# Nanobody swaps against a polymerase nucleotidyl transferase domain

The target is a polymerase nucleotidyl transferase domain-containing protein from Rhodospirillales.

Target sequence: MNHGLTPSHITIIADVLAPFALQIERVGLFGSRATGTQKPGSDIDLVLYGPLTEAMVDRLWTRFTESLLPVSVDVVAYALIQWPALQRHIDSTMLPLLSQQDLIRLGQKAA

Starting nanobody, numbered sequentially along the chain: QVQLVESGGGLVQAGGSLRLSCAASGLNFRRYAMGWFRQAPGKEREFVAAINHRGTTEYADSVKGRFTISRDNSKNTQYLQMNSLKPEDTAVYYCAATRRRDINDLNSYAYWGQGTQVTVSS

Structure prediction before any mutation:
């Protein structure tokens, strides 16, 4: 499976997510990058698992917009989804990207 | 909590007009694309119209020229003006919200209203 993200892209994603590492049980890709059908300019579609709030998602959106990633990032908190078909779409396509251990480790290195 | 509340549905004769409203709370409205979807009895939910955070609109072919979507960020509300209504427009109309770019796809939308009934009689 080829999601088209470089190690540099993954590091930036982890750095953006790190302030919320304890609330994020795991990070997945969905959409075209999870199925290998992306183009170079395709959005990064992230699903975050864990007890996230809309306020946290809003802050993450700002942090991704301010990041050095060359494409747009869409962040969805799985626990906040109100549409079962979207949950099923994510469940059928999700590709694991980062564990909570990855995020906790990266969050600690900022100390 | 994010809530989307539709209003303005009802019974109208063919050729008539209705204006639907959707009031949103619990989210940063100006950052969201807003959509309208509809579901007739025995059918799948289908795209009707959407408006992104910058005001760019998309419409299903079946409603182009008859329906107009708009938004008022100061009121956290989107609207669907439905003109020249036909019996085939009869459905429950749902408000939805997303930050994703593909605003004509119902699988983009995480937040949904409970729906408002529109019935167009001949």
């Amino acid at each position: 499976m080829n999601h088209g993200l470089t190690p540099s892209h993954i590091t930036i994603i982890a750095d953006v997510l790190a302030p919320f590492a304890l609330q994020i049980e795991r990070v997945g890709l969905f959409g075209s990058r999870a199925t290998g059908t992306q183009k170079p300019g395709s959005d990064i579609d992230l699903v975050l698992y864990g007890p996230l709030t809309e306020a946290m998602v809003d802050r993450l959106w700002t942090r991704f917009t301010e990041s050095l990633l060359p494409v747009s990032v869409d962040v969805v908190a799985y626990a906040l989804i109100q549409w079962p078909a979207l949950q099923r779409h994510i469940d059928s396509t999700m590709l694991p990207l980062l564990s909570q251990q990855d995020l906790i480790r990266l969050g600690q290195k900022a100390a | 909590q994010v809530q989307l509340v539709e209003s303005g549905g009802g019974l109208v004769q063919a050729g008539g007009s209705l204006r639907l409203s959707c009031a949103a709370s619990g989210l940063n409205f100006r950052r969201y694309a807003m959509g309208w979807f509809r579901q007739a009895p025995g059918k799948e939910r289908e795209f009707v119209a959407a408006i992104n955070h910058r005001g760019t609109t998309e419409y299903a072919d079946s409603v182009k020229g008859r329906f107009t979507i708009s938004r008022d960020n100061s009121k956290n509300t989107q609207y669907l003006q439905m003109n020249s209504l036909k019996p085939e427009d009869t459905a429950v109309y749902y408000c939805a919200a997303t930050r994703r770019r593909d605003i004509n796809d119902l699988n983009s939308y995480a937040y949904w209203g409970q729906g408002t009934q529109v019935t167009v009689s001949s």

Every structure here is predicted, and every verdict on binding is computed from those models rather than measured.

## Arg31 to His

Swapping the nanobody's Arg31 to His, in CDR1, is predicted to be beneficial. The arginine forms a salt bridge with target Asp58 and hydrogen bonds to that residue's backbone and to Thr62. Histidine keeps a hydrogen bond to Asp58 and packs against target Trp61, while the nanobody's Asn28 gains its own bond to Asp58. The ring contact and the added bond may outweigh the lost salt bridge. This mutant becomes the incumbent, the best design so far and the base for the next swap.

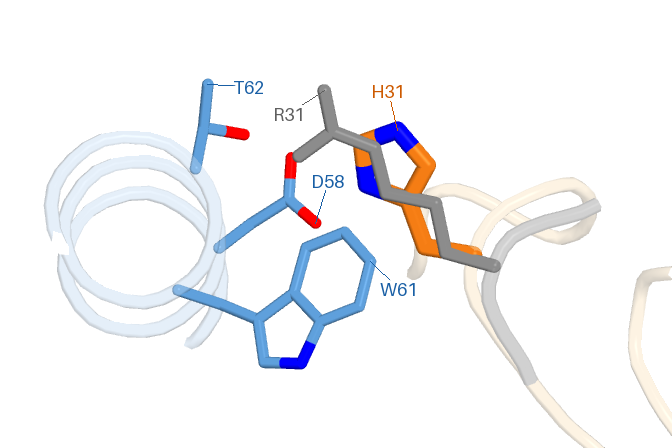
Arg31 to His, with the old side chain gray, the new one orange, and target Asp58, Trp61 and Thr62 blue. Dashes in these pictures mark polar contacts in a single prediction; the text goes by what most predictions agree on, which may be fewer bonds.

## Arg101 to Thr

In CDR3, Arg101 to Thr is predicted to be deleterious. Arginine makes a salt bridge with target Asp43 and a hydrogen bond to target Ser72, whereas threonine manages only a hydrogen bond to Asp43. The lost contacts may account for the cost, though a branched side chain could also sit awkwardly here. Arg101 stays.

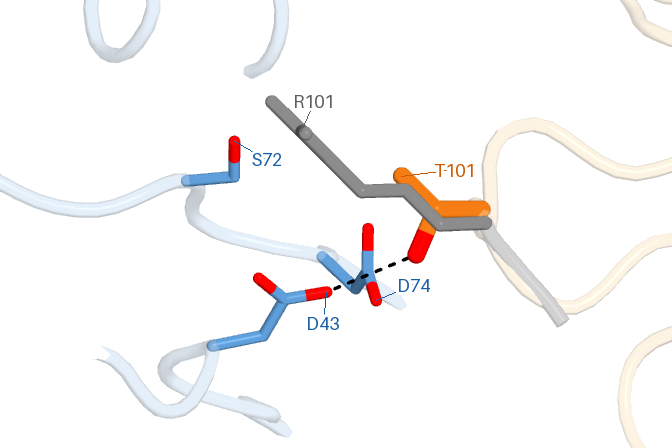
Arg101 to Thr beside target Asp43, Ser72 and Asp74.

## Leu27 to Tyr

The prediction for Leu27 to Tyr, in CDR1, is strongly deleterious. Leucine rests against Glu54 on a target helix. The mutant has no reliably modelled complex, so its contacts cannot be read, but the larger ring may simply lack room. The incumbent keeps leucine.

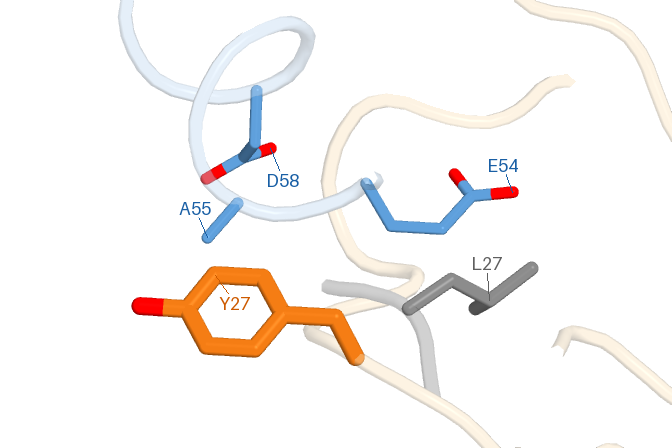
Leu27 to Tyr near target Glu54, Ala55 and Asp58.

## Arg99 to Tyr, Arg100 to Lys and Arg101 to Leu

Together, Arg99 to Tyr, Arg100 to Lys and Arg101 to Leu are predicted to be strongly deleterious. In the incumbent, these CDR3 arginines pair with five acidic target residues: Arg99 with Glu54 and Asp58, Arg100 with Asp45 and Asp74, and Arg101 with Asp43. The mutant loses two positive charges and yields no dependable binding arrangement. Weaker charge complementarity is a plausible cause, but no single swap can be blamed, and none is kept.

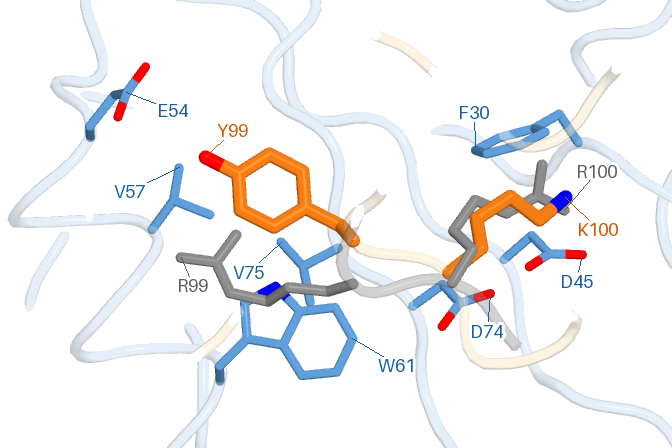
Arg99 to Tyr and Arg100 to Lys among target Phe30, Asp45, Glu54, Val57, Trp61, Asp74 and Val75.

## Arg100 to Ser, Leu106 to Arg and Tyr109 to Gly

Combining Arg100 to Ser, Leu106 to Arg and Tyr109 to Gly is also predicted to be strongly deleterious. Besides its salt bridges, the original Arg100 packs against target Phe30. Leu106 lies on target Trp83, and Tyr109 just grazes Trp83 and Leu86. The mutant cannot be placed on the target with confidence. Lost charge pairing or a floppier CDR3 could each contribute, and all three swaps are dropped.

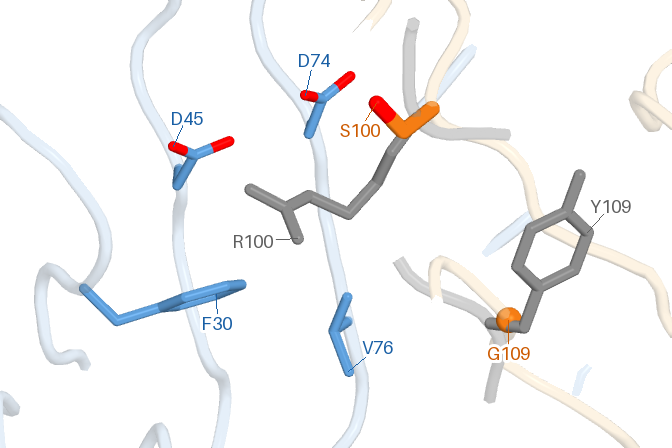
Arg100 to Ser and Tyr109 to Gly, laid onto the earlier design's pose, with target Phe30, Asp45, Asp74 and Val76.

## Ala110 to Val

Ala110 to Val, late in CDR3, is predicted to be beneficial. Alanine touches target Ile81 and makes a backbone-to-backbone hydrogen bond with target Gln82. Valine preserves both contacts and also reaches target Val76. Its two extra methyl groups probably fill hydrophobic space that alanine leaves empty. The incumbent now carries His31 and Val110.

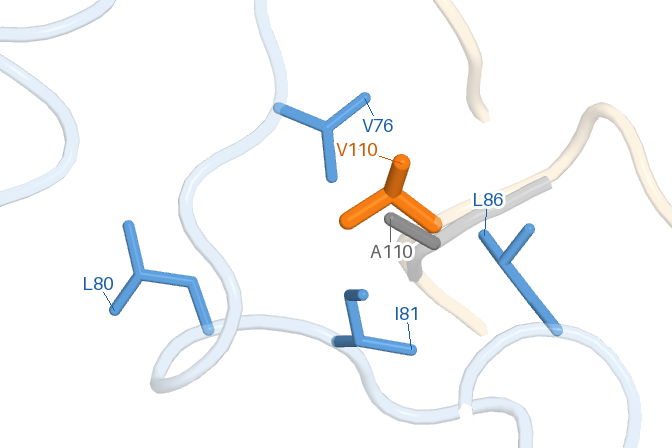
Ala110 to Val among target Val76, Leu80, Ile81 and Leu86.

## Tyr111 to Trp

Next door, Tyr111 to Trp is predicted to have a strongly deleterious effect. Both rings pack against target Glu54, Leu80 and Gln82, but only tyrosine hydrogen bonds to Glu54. The nanobody's Val110 also loses its contact with target Ile81, and its Asn107 loses a hydrogen bond to target Trp83, although Arg101 picks up contacts with target Ser72. The bulkier ring seems to unsettle the loop around it. Tyr111 is retained.

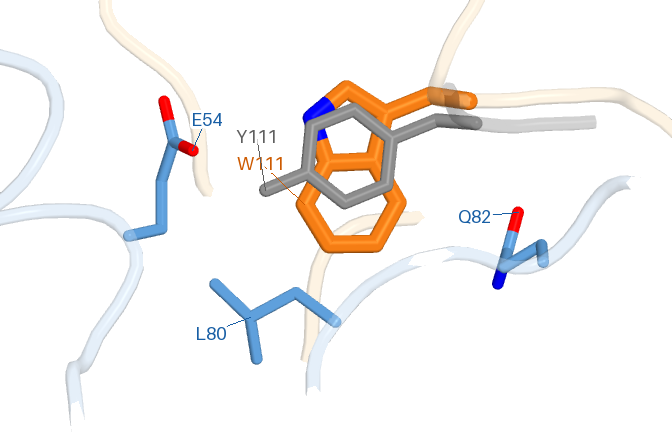
Tyr111 to Trp against target Glu54, Leu80 and Gln82.

## Arg99 to Phe

On its own, Arg99 to Phe is predicted to be strongly deleterious. Arginine does two jobs here: its charged tip pairs with target Glu54 and Asp58, and its long side chain packs against target Val57, Asp58 and Trp61. Phenylalanine could offer packing but no charge, which may be why no trustworthy complex emerges. The incumbent stands.

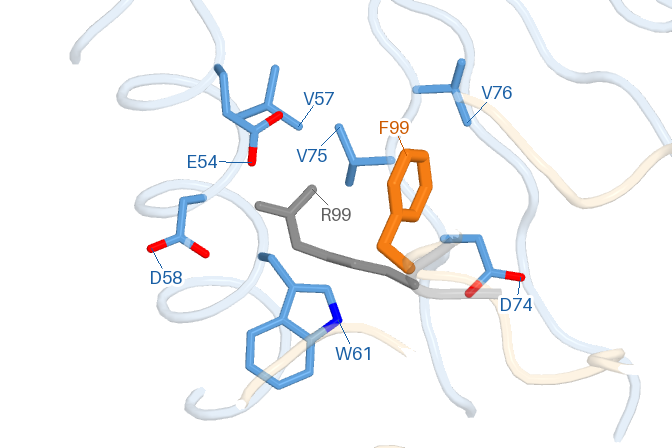
Arg99 to Phe, laid onto the earlier design's pose, with target Glu54, Val57, Asp58, Trp61, Asp74, Val75 and Val76.

## Arg99 to Ile

For Arg99 to Ile, the prediction is again strongly deleterious. Isoleucine cannot replace the salt bridges to target Glu54 and Asp58, and the mutant's placement is uncertain. Since an aliphatic side chain fails just as an aromatic one does, hydrophobicity alone appears insufficient. Arginine remains.

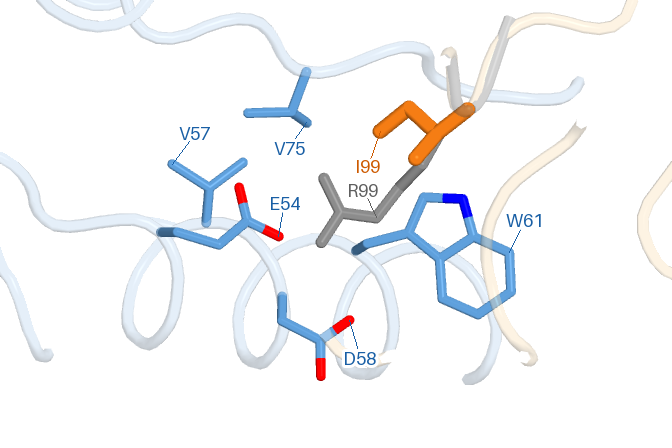
Arg99 to Ile, laid onto the earlier design's pose, with target Glu54, Val57, Asp58, Trp61 and Val75.

## Arg101 to Ser

Arg101 to Ser is predicted to be neutral. The salt bridge with target Asp43 becomes a hydrogen bond, so charge here seems dispensable. Threonine makes the same bond yet fares worse. Its extra methyl may matter, or the background may, since Arg101 in this incumbent has no bond to target Ser72 to lose. The contacts do not settle the question, and Arg101 stays.

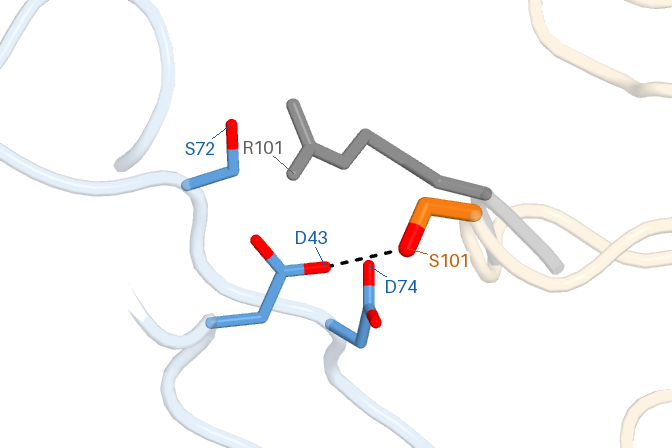
Arg101 to Ser beside target Asp43, Ser72 and Asp74.

## Arg99 to Glu

A strongly deleterious effect is predicted for Arg99 to Glu. The swap puts a negative charge where arginine pairs with target Glu54 and Asp58, and no credible complex results. Repulsion is likely, but the uncharged replacements also fail, so losing arginine's contacts may be damaging enough. The swap is discarded.

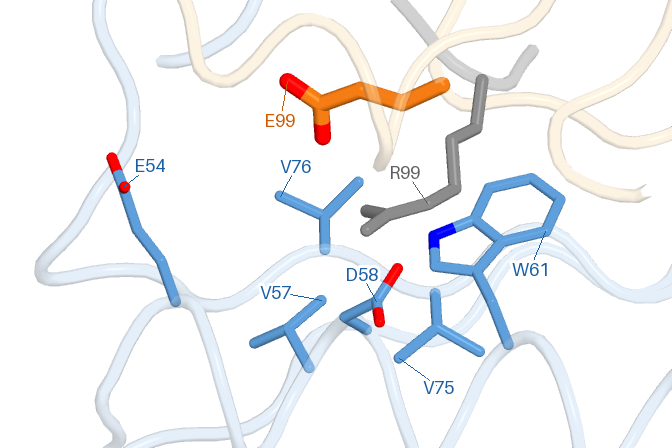
Arg99 to Glu near target Glu54, Val57, Asp58, Trp61, Val75 and Val76.

## Val110 to Ser

Changing Val110 to Ser is predicted to be strongly deleterious. The backbone hydrogen bond with target Gln82 survives, but the packing against target Val76 and Ile81 disappears. Valine beats both alanine and serine, which suggests that this spot rewards nonpolar bulk and that the backbone bond alone is not enough. Val110 is kept.

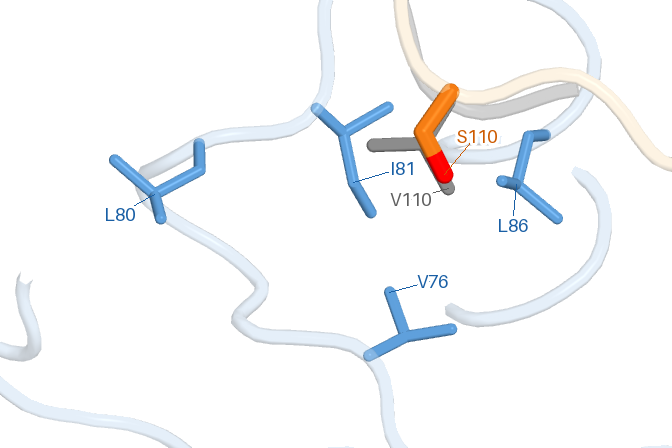
Val110 to Ser among target Val76, Leu80, Ile81 and Leu86.

## Leu106 to Ser

The CDR3 swap Leu106 to Ser comes out neutral in the prediction. Leucine packs against target Trp83, while serine only brushes it. The nanobody's framework residues Arg45 and Trp112 also lie on that ring, perhaps making leucine's contribution redundant. With nothing gained, the incumbent is unchanged.

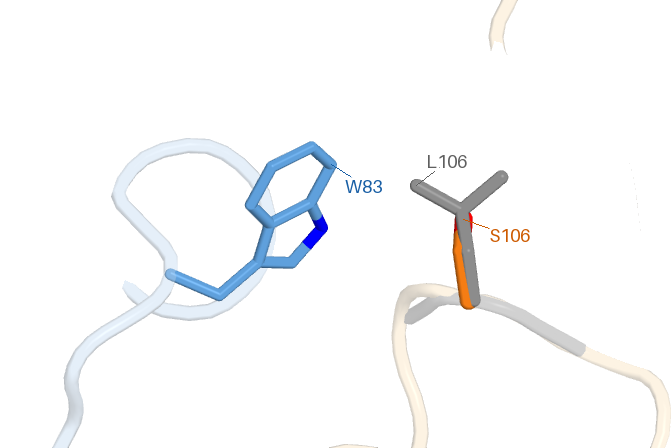
Leu106 to Ser next to target Trp83.

## Tyr109 to Asp

Tyr109 to Asp, also in CDR3, is predicted to be strongly deleterious. Tyrosine makes only glancing contact with target Trp83 and Leu86, yet the mutant has no convincing bound arrangement. Those contacts hardly explain so large a loss. The ring may support the loop's shape, or a new negative charge may be unwelcome near this acidic surface. Tyr109 stays.

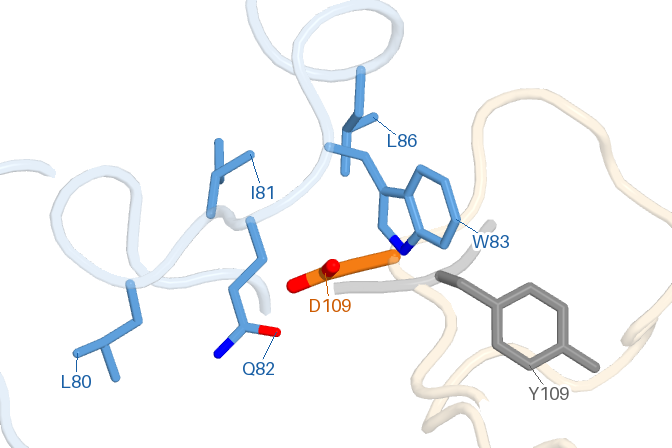
Tyr109 to Asp near target Leu80, Ile81, Gln82, Trp83 and Leu86.

## Arg100 to Lys

Taken alone, Arg100 to Lys is predicted to be neutral. Lysine keeps the salt bridge to target Asp45 and the packing against Asp74, but gives up the salt bridge to Asp74 and the contact with Phe30. A long, positive side chain seems sufficient. This also suggests that the earlier triple mutant containing Lys100 owes its decline mainly to its other swaps. The incumbent retains Arg100.

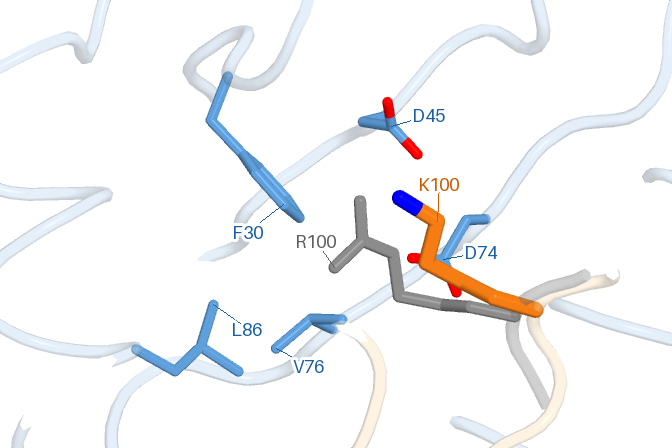
Arg100 to Lys with target Phe30, Asp45, Asp74, Val76 and Leu86.

## Tyr32 to Phe

Back in CDR1, the prediction for Tyr32 to Phe is beneficial. Removing the hydroxyl eliminates a hydrogen bond to target Glu54, while the ring still packs against that residue. No new contact explains the gain. Glu54 already has polar partners in the nanobody's Arg99 and Tyr111, so another may not repay the cost of stripping water from a hydroxyl. Phe32 joins His31 and Val110 in the incumbent.

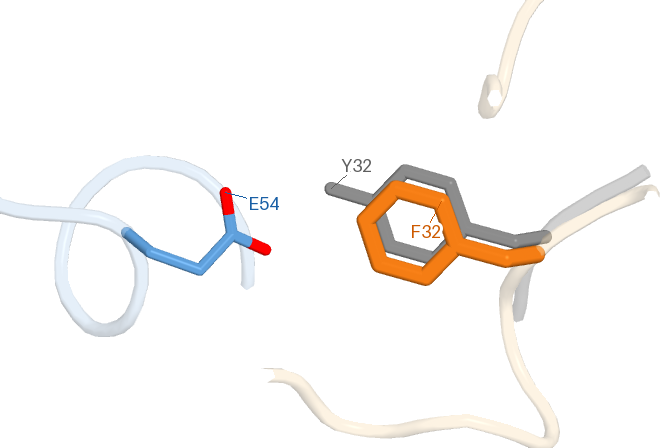
Tyr32 to Phe against target Glu54.

## Asp105 to Asn, Leu106 to Pro and Asn107 to Leu

As a group, Asp105 to Asn, Leu106 to Pro and Asn107 to Leu are predicted to be beneficial. Neither residue at 105 touches the target consistently, and proline at 106 packs against target Trp83 as leucine does. At 107, a hydrogen bond to Trp83 gives way to packing against target Trp83, Ala85 and His89. In the framework, Val2 gains a backbone hydrogen bond to target Gln82, while Trp112 stops packing against it.

Broader packing, a stiffer loop and one less negative charge could all help, so the credit belongs to the set. All three swaps enter the incumbent.

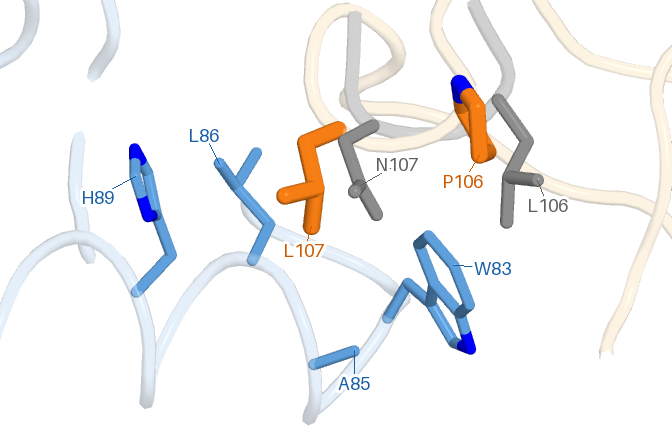
Asn107 to Leu and Leu106 to Pro beside target Trp83, Ala85, Leu86 and His89.

## Pro106 to Gln

Pro106 to Gln is predicted to be neutral. Glutamine still packs against target Trp83 and adds a hydrogen bond to it, but the nanobody's Leu107 loses contact with that ring. The changes may cancel, and proline's rigidity appears unnecessary for the preceding gain. Pro106 remains.

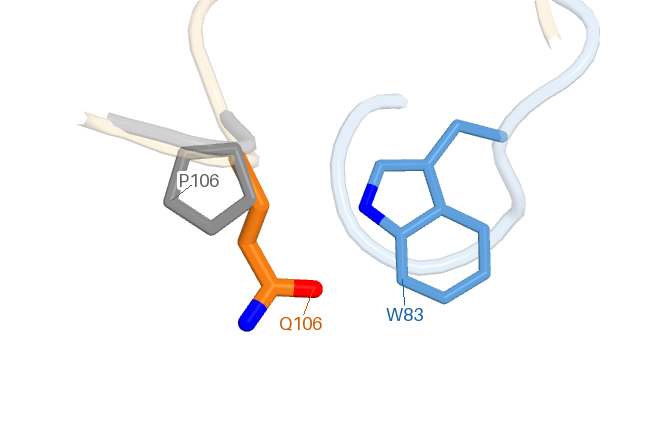
Pro106 to Gln next to target Trp83.

## The resulting design

The best design overall carries Arg31 to His, Tyr32 to Phe, Asp105 to Asn, Leu106 to Pro, Asn107 to Leu and Ala110 to Val. Its interface is modelled with confidence, and its predicted binding is much better than that of the starting nanobody.

Final sequence: QVQLVESGGGLVQAGGSLRLSCAASGLNFRHFAMGWFRQAPGKEREFVAAINHRGTTEYADSVKGRFTISRDNSKNTQYLQMNSLKPEDTAVYYCAATRRRDINNPLSYVYWGQGTQVTVSS

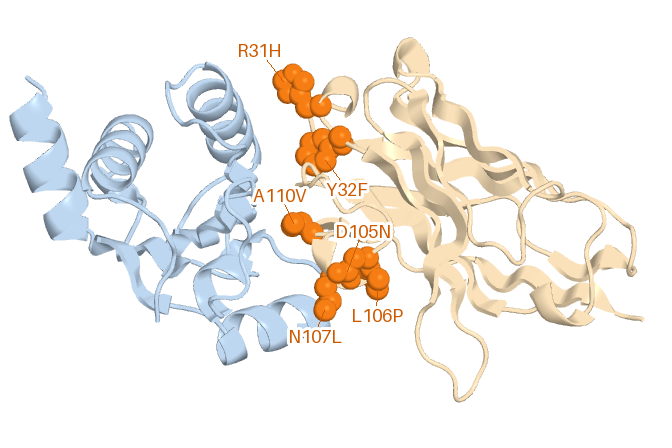
The whole final complex, with the target pale blue, the nanobody pale orange, and side chains that differ from the start as orange spheres.

## What this target wants from a binder

The predictions favor positive charge facing the target's acidic residues. The nanobody's Arg99, paired with target Glu54 and Asp58, tolerates none of the replacements tried. Position 100 accepts arginine or lysine against target Asp45. Position 101 is less dependent on charge, accepting serine though not threonine.

They also favor well-fitted packing along the rest of CDR3: valine at 110 against target Val76 and Ile81, tyrosine at 111 bonded to target Glu54, and tyrosine at 109 despite its sparse contacts. Leu107 against target Trp83, Ala85 and His89 is supported only as part of a group, while position 106 is permissive. In CDR1, the preferred residues are histidine at 31, by target Asp58 and Trp61, and leucine at 27 and phenylalanine at 32, both against target Glu54.

The swaps to avoid, according to the models, are those that remove or reverse the charge at 99, enlarge the side chain at 27 or 111, put aspartate at 109, or make 110 small and polar.